The target was cold shock-like protein CspA: MASGIVKWFNDAKGFGFIKPDDGEEELFAHFSAIQMSGFKTLKEGQRVVFEIVQGPKGKQATNIQDANQ

The starting antibody Fv, numbered sequentially along each chain: VH: EVQLVESGGGLVQPGGSLRLSCAASGFTFSLSEMNWVRQAPGKGLEWVGEIRPKEDVGTTHYAESVKGRFTISRDDSKNSLYLQMNSLKTEDTAVYYCARLTPEIALIYLGLSTENPWGQGTTVTVSS VL: DIVMTQTPLSLSVTPGQPASISCKSSQSSNEKYFKLLLNWVLQKPGQSPQRLIYEASNRDSGVPDRFSGSGSGTDFTLKISRVEAEDVGVYYCMQTETPTTFGQGTKLEIK

The predicted pose of the binder on its target:
């Protein structure tokens, strides 16, 4: 379980990027990987916890949750 | 063989209604954000609105020029996108296109085809 | 709404000569990522629009390498290194940060 900060998220297109605390590479984040009910979104500056997986275009975040819960 | 085919255009009087359809094939329609774009005679492209996948609540957004008069809907079981146009004005005269405008990075993440197809358009003429 | 401003609105080009089209956005939610939402679209005479460039600089499949896109922040450019007769049409920049907006279009003609 990794942690980091949301750098940008576009609600209309349902994707964004997370900067992990322990790494240089930003991680792609899709709305479908966000663990919440209803409209799945992230906010710039939000702290999150997640798992890192290797995707087709690079590393991605999965099982994304708000770190303050 | 990604394809979008619009239909339902025609001649209608001001104040009238018309329903456009867009049949999709060759890609995963249910996971795609879908758009309507129009082009008035001799004019540029104008976005009309979008509908998100139902997995993401199916939220719609509209251009101010059509808000309150047009409604976008989808039927994923039929791979179909719809535009209900009410209270039509002469300014709504245009060729109407359906399109997938999803950014390629999101398509790659989802393992979907990376084509962003446009339909061939259907003509709506609003005239007395 | 993000306003996309294209210049010039019309080009008349001798075959074999270069062409350049500018597209400037009035704002972006984040200048680092906005280019991911920036596309160039061509509408040839009598045809529906077709994507040429995605993510500001990537050519779509089948697009000749004489087309190139560049830019970042709010300033983007489409270049054609050697214009050919088949390149005639109207070029639009398009950004897809909702609401999606288009530039006014640049009509390219052969003289």
């Amino acid at each position: 379980m990794a942690s980091g900060i949301v750098k940008w998220f576009n609600d209309a297109k349902g994707f964004g990027f997370i900067k992990p605390d322990d790494g240089e590479e930003e991680l792609f984040a899709h709305f479908s990987a966000i663990q919440m009910s209803g409209f799945k979104t992230l906010k710039e500056g939000q702290r999150v916890v997640f798992e890192i997986v290797q995707g087709p275009k690079g590393k991605q975040a999965t099982n994304i949750q708000d770190a303050n819960q | 063989e990604v394809q979008l085919v619009e239909s339902g255009g025609g001649l209608v009087q001001p104040g009238g209604s018309l329903r456009l359809s867009c049949a999709a094939s060759g890609f995963t329609f249910s996971l795609s954000e879908m758009n309507w774009v129009r082009q008035a005679p001799g004019k540029g492209l104008e976005w009309v609105g979008e509908i998100r996948p139902k997995e993401d609540v199916g939220t719609t957004h509209y251009a101010e020029s059509v808000k309150g008069r047009f409604t976008i809907s989808r039927d994923d079981s039929k791979n179909s996108l719809y535009l209900q146009m009410n209270s039509l004005k002469t300014e709504d005269t245009a060729v109407y296109y359906c399109a997938r405008l999803t950014p390629e990075i999101a398509l790659i993440y989802l393992g979907l085809s990376t084509e962003n197809p446009w339909g061939q358009g259907t003509t709506v003429t609003v005239s007395s | 709404d993000i306003v996309m401003t294209q210049t010039p609105l019309s080009l008349s080009v001798t075959p074999g000569q270069p062409a350049s089209i500018s597209c400037k956005s009035s704002q972006s939610s984040n200048e680092k990522y906005f280019k991911l939402l920036l596309n160039w679209v061509l509408q040839k005479p009598g045809q529906s629009p077709q994507r040429l460039i995605y993510e500001a600089s990537n050519r779509d499949s089948g697009v000749p390498d004489r087309f190139s896109g560049s830019g970042s922040g709010t300033d983007f450019t489409l270049k054609i290194s050697r214009v050919e007769a088949e390149d005639v049409g109207v070029y639009y920049c398009m950004q897809t940060e909702t609401p999606t907006t288009f530039g006014q279009g640049t009509k390219l003609e052969i003289k």

All structures and outcomes described here were predicted by computation, and none was measured in an experiment.

## Variant 1: heavy-chain A106I

Heavy-chain A106, in CDR-H3, touched only F15 of the target. The mutation A106I was predicted to improve binding, and this variant became the baseline. Isoleucine kept the F15 contact and also reached target K13, F28 and H30, probably filling space on this largely aromatic surface that a methyl group had left empty.

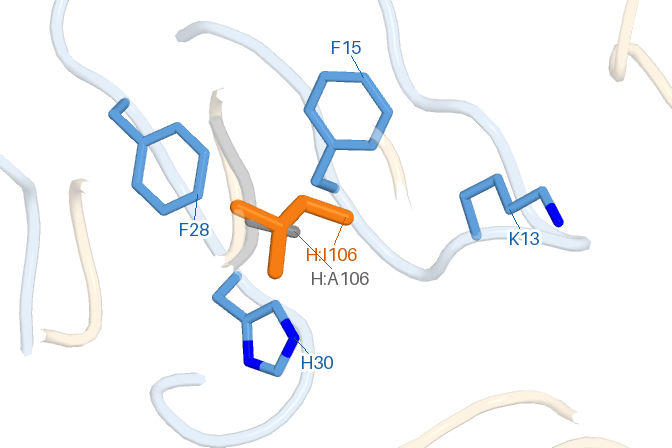
Heavy-chain A106I, with the old side chain in gray, the new one in orange, and target K13, F15, F28 and H30 in blue. These views use one predicted model apiece and draw its polar contacts as dashes; the text goes by what most predictions agree on, which may be fewer bonds.

## Variant 2: heavy-chain I105Q

Next door, heavy-chain I105 lay against target F15, F17 and F28. With I105Q, predicted binding was about the same, so the baseline stayed. Glutamine retained only the F28 contact, but heavy-chain Y109 gained a hydrogen bond to target S32, which may have helped offset the loss.

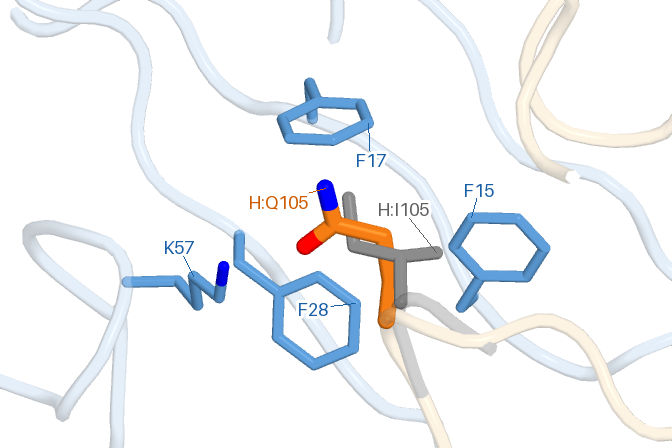
Heavy-chain I105Q with target F15, F17, F28 and K57.

## Variant 3: heavy-chain Y109I

The CDR-H3 tyrosine replaced in Y109I spanned target F28, K57, G58 and Q60. The calculation disfavored this mutation, and it was dropped. Isoleucine still met F28 and Q60 but lost K57 and G58, suggesting that it was too small to cover both the strands and the adjoining loop.

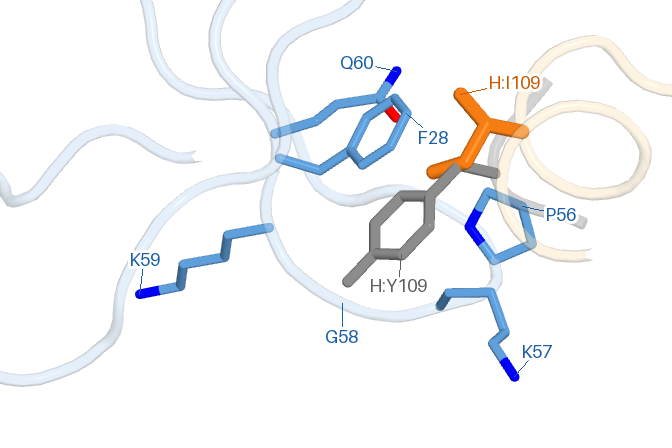
Heavy-chain Y109I with target F28 and P56 through Q60.

## Variant 4: heavy-chain I106F

I106F put an aromatic ring where the baseline's isoleucine contacted target K13, F15, F28 and H30. It was expected to hurt, and isoleucine remained. Phenylalanine touched only F15 and H30, while heavy-chain I105 and Y109 and light-chain L37 also lost contacts. The ring may have been bulky enough to displace its neighbors.

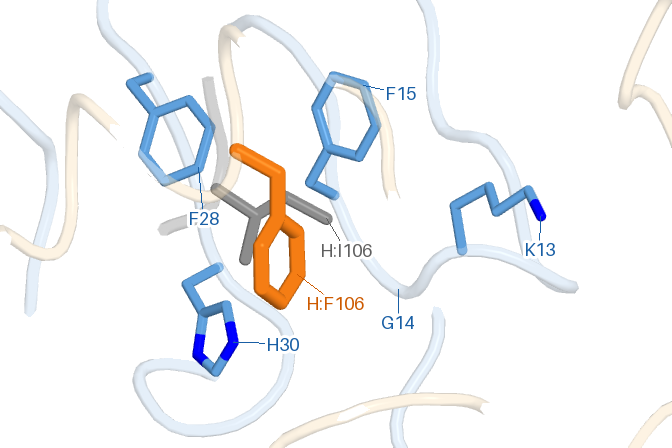
Heavy-chain I106F with target K13, F15, F28 and H30.

## Variant 5: heavy-chain I106V

I106V shortened the same isoleucine, set among target K13, F15, F28 and H30, by one carbon. Expected affinity hardly moved, and the baseline was kept. Valine contacted only F15, as alanine had, so contacts alone did not explain the result. A medium-sized, β-branched side chain may have been what this position needed.

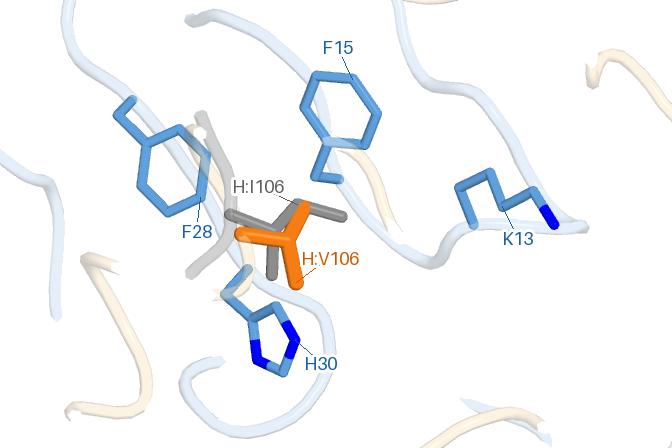
Heavy-chain I106V with target K13, F15, F28 and H30.

## Variant 6: heavy-chain I105Y

I105Y enlarged the CDR-H3 residue resting on target F15, F17 and F28. The calculation showed no clear preference, and I105 stayed. Tyrosine kept those contacts and reached target K57, which also formed a salt bridge with light-chain E55. Meanwhile, CDR-H2 lost contacts with target G38 and F39, possibly canceling the gains.

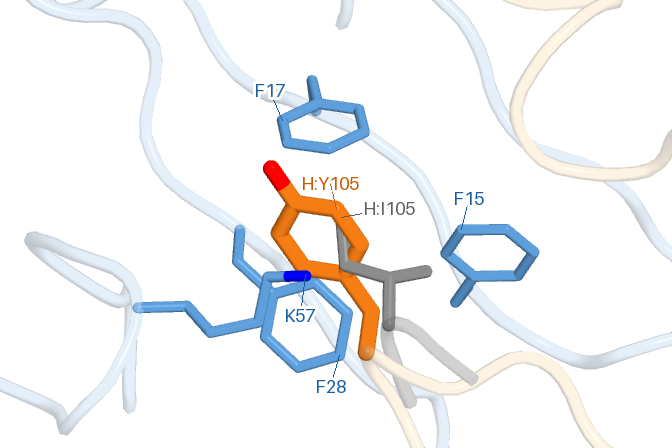
Heavy-chain I105Y with target F15, F17, F28 and K57.

## Variant 7: heavy-chain R52I

In CDR-H2, heavy-chain R52 hydrogen-bonded to the backbone of target D11 and leaned against F39. R52I was predicted to be roughly neutral and was not adopted. Isoleucine met target K13 instead, while heavy-chain K54 took over the bond to D11, perhaps compensating for the missing arginine.

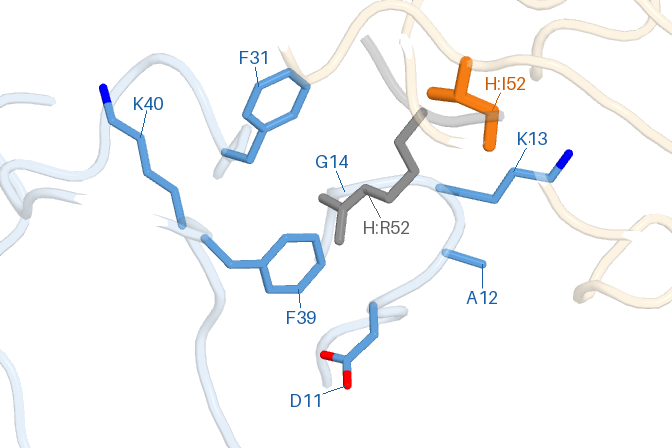
Heavy-chain R52I with target D11, A12, K13 and F39.

## Variant 8: heavy-chain L101Y

Heavy-chain L101, in CDR-H3, made a backbone hydrogen bond to target K13. L101Y was expected neither to help nor to hurt, leaving the baseline as it was. Tyrosine only grazed K13, so the larger side chain apparently found little additional surface to cover.

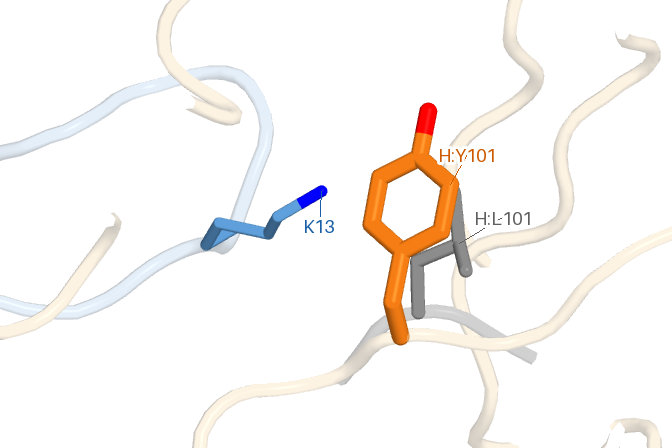
Heavy-chain L101Y with target K13.

## Variant 9: heavy-chain Y109L

Y109L placed leucine at the CDR-H3 position covering target F28, K57, G58 and Q60. It was predicted to impair binding and was set aside. Leucine reached F28 and K57 but neither G58 nor Q60. Like isoleucine, it probably lacked the length and flat face of tyrosine.

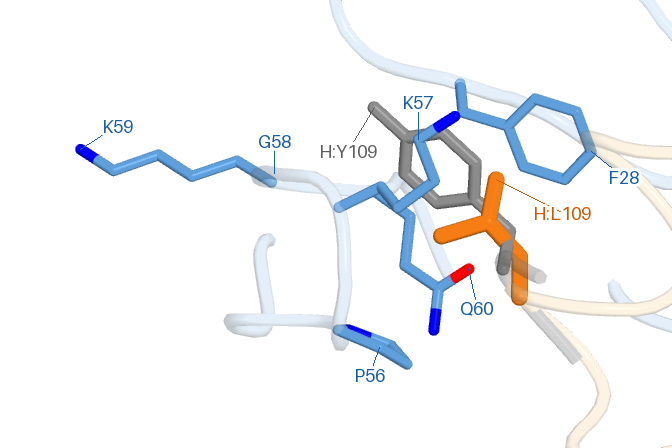
Heavy-chain Y109L with target F28 and P56 through Q60.

## Variant 10: light-chain E55K

Light-chain E55, in CDR-L2, made only marginal contact with target K57. Reversing its charge with E55K left modelled binding much the same, and glutamate was retained. Lysine had no consistent partner on the target, suggesting that this position was too peripheral for its charge to matter much.

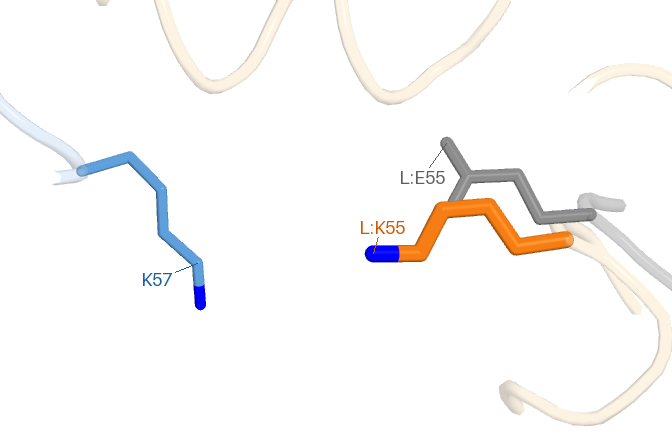
Light-chain E55K with target K57.

## Variant 11: heavy-chain P53N

P53N replaced a CDR-H2 proline that sat against target F31. Computed binding was similar, and the mutation was not carried forward. Asparagine merely brushed F31, and CDR-H3 traded some contacts for others. The proline's contact therefore seemed to contribute little.

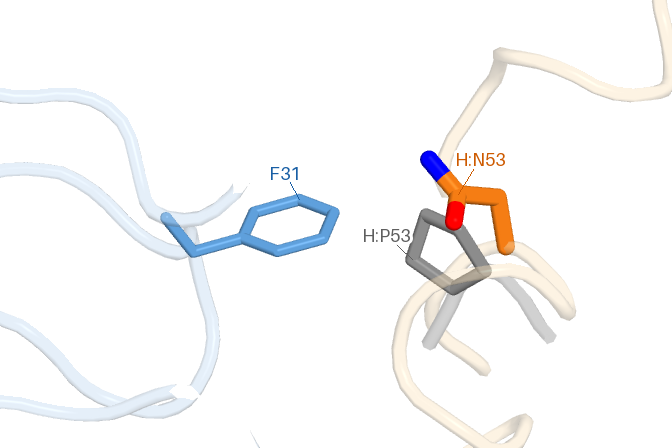
Heavy-chain P53N with target F31.

## Variant 12: heavy-chain I108E

Heavy-chain I108, in CDR-H3, lay alongside target K57. I108E was expected to enhance affinity and joined A106I in the baseline. Glutamate preserved the packing against K57 and added a salt bridge to it. Lysine has a hydrocarbon stem and a charged tip, and glutamate likely did better by engaging both.

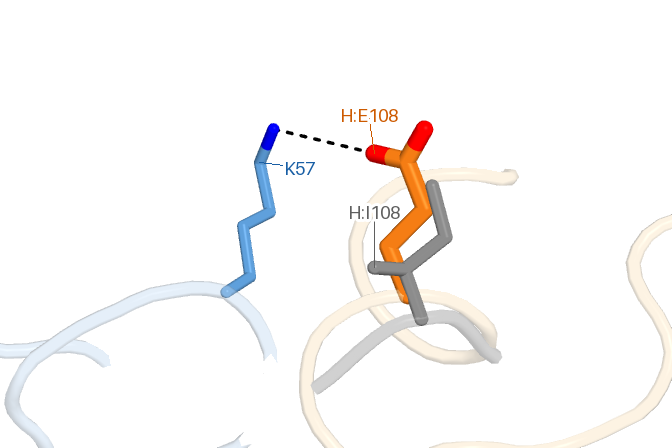
Heavy-chain I108E with target K57.

## Variant 13: heavy-chain G111A

G111A added a methyl group to a CDR-H3 glycine at the fringe of target P56. The prediction was essentially unchanged, so glycine stayed. Alanine's contact with P56 was just as faint, suggesting that the methyl had no pocket to fill.

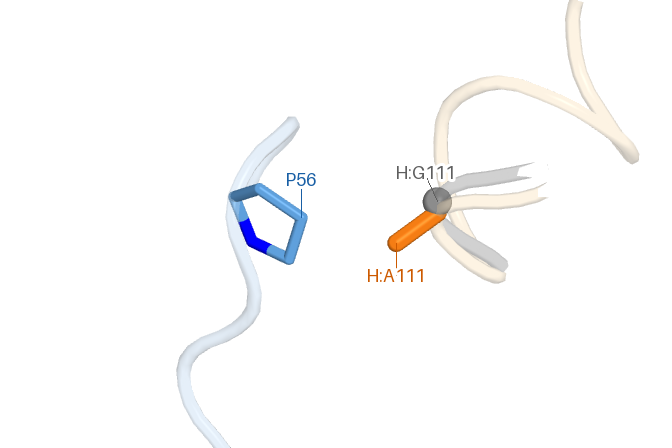
Heavy-chain G111A with target P56.

## Variant 14: light-chain K32E

In CDR-L1, light-chain K32 formed a salt bridge with target E26. The charge reversal K32E was favored by the calculation and entered the baseline. Glutamate paired with target K7 instead and lay against W8, while heavy-chain Y109 gained contact with target F17. Some contacts elsewhere were lost, but combining a salt bridge with packing on tryptophan plausibly suited this loop better.

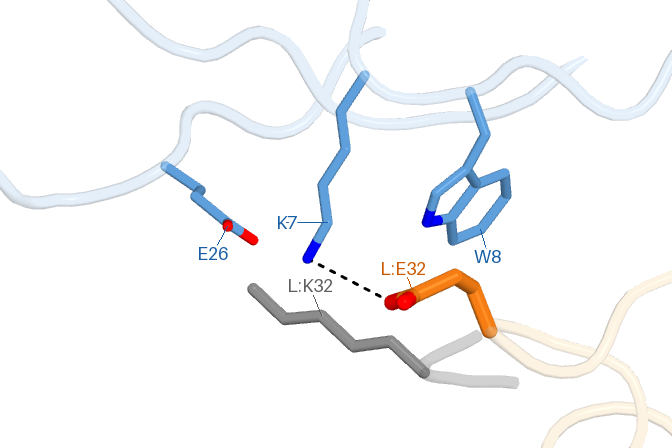
Light-chain K32E with target K7, W8 and E26.

## Variant 15: heavy-chain D56M

Heavy-chain D56, in CDR-H2, touched target F31 and F39. D56M made little difference to expected affinity and was not kept. Methionine held on to F31 and stretched toward target A12, K13 and G14, but left F39. It appeared to exchange one set of contacts for another of similar value.

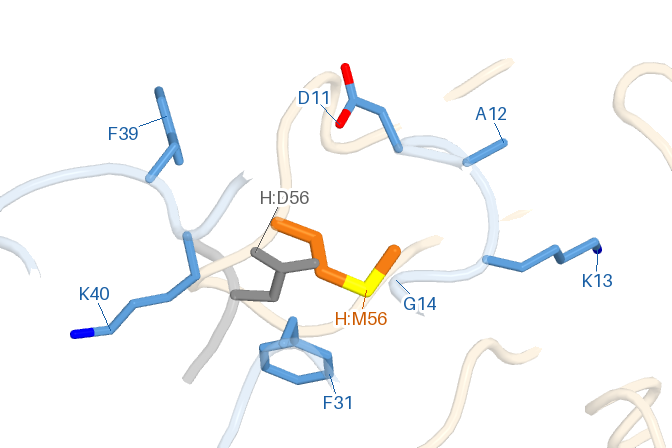
Heavy-chain D56M with target A12, K13, G14, F31 and F39.

## Variant 16: heavy-chain I105Y

I105Y was tried again on the updated baseline, where the isoleucine contacted target F15 and F17. This time it was expected to reduce affinity sharply, and it was rejected. Tyrosine touched F17, F28 and K57 but lost F15, and heavy-chain Y109 lost its contact with target F17 and its backbone hydrogen bond to Q60. With heavy-chain E108 now paired to K57, the loop may have had less freedom to accommodate a ring than in variant 6, although light-chain K32E had also been added in between.

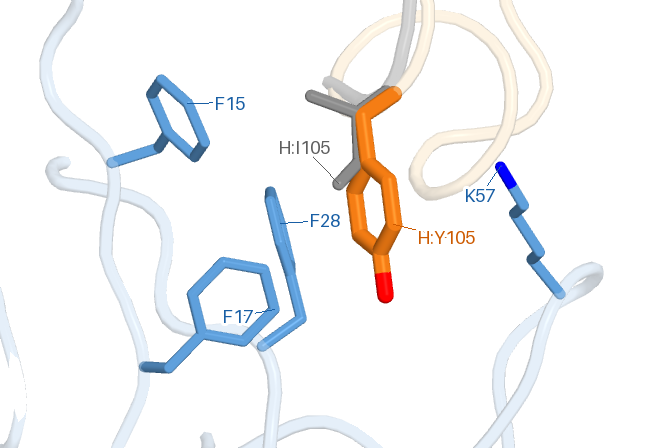
Heavy-chain I105Y with target F15, F17, F28 and K57.

## The resulting design and the target's preferences

The best design carried heavy-chain A106I and I108E and light-chain K32E, and was predicted to bind far better than the starting antibody.

Its sequence: VH: EVQLVESGGGLVQPGGSLRLSCAASGFTFSLSEMNWVRQAPGKGLEWVGEIRPKEDVGTTHYAESVKGRFTISRDDSKNSLYLQMNSLKTEDTAVYYCARLTPEIILEYLGLSTENPWGQGTTVTVSS VL: DIVMTQTPLSLSVTPGQPASISCKSSQSSNEEYFKLLLNWVLQKPGQSPQRLIYEASNRDSGVPDRFSGSGSGTDFTLKISRVEAEDVGVYYCMQTETPTTFGQGTKLEIK

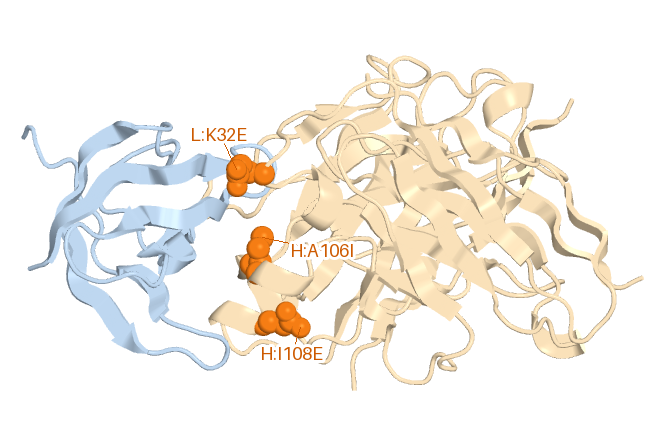
The whole final complex, with the target in pale blue, the antibody in pale orange, and side chains that differ from the start as orange spheres.

In this confidently modelled interface, CDR-H3 covered the target's aromatic patch of F15, F17 and F28. The predictions favored a medium, β-branched side chain at heavy-chain 106, with isoleucine and valine about equal, and tyrosine at heavy-chain 109. Around that core, they favored glutamates at heavy-chain 108 and light-chain 32, facing target K57 and K7 respectively. CDR-H2 contacted target F31 and F39 but tolerated each mutation tried there.

The calculations argued against alanine or phenylalanine at heavy-chain 106, against isoleucine or leucine at heavy-chain 109, and against tyrosine at heavy-chain 105 once both glutamates were present. Overall, they favored a closely fitted hydrophobic center without excess bulk, flanked by acidic side chains within reach of the target's lysines.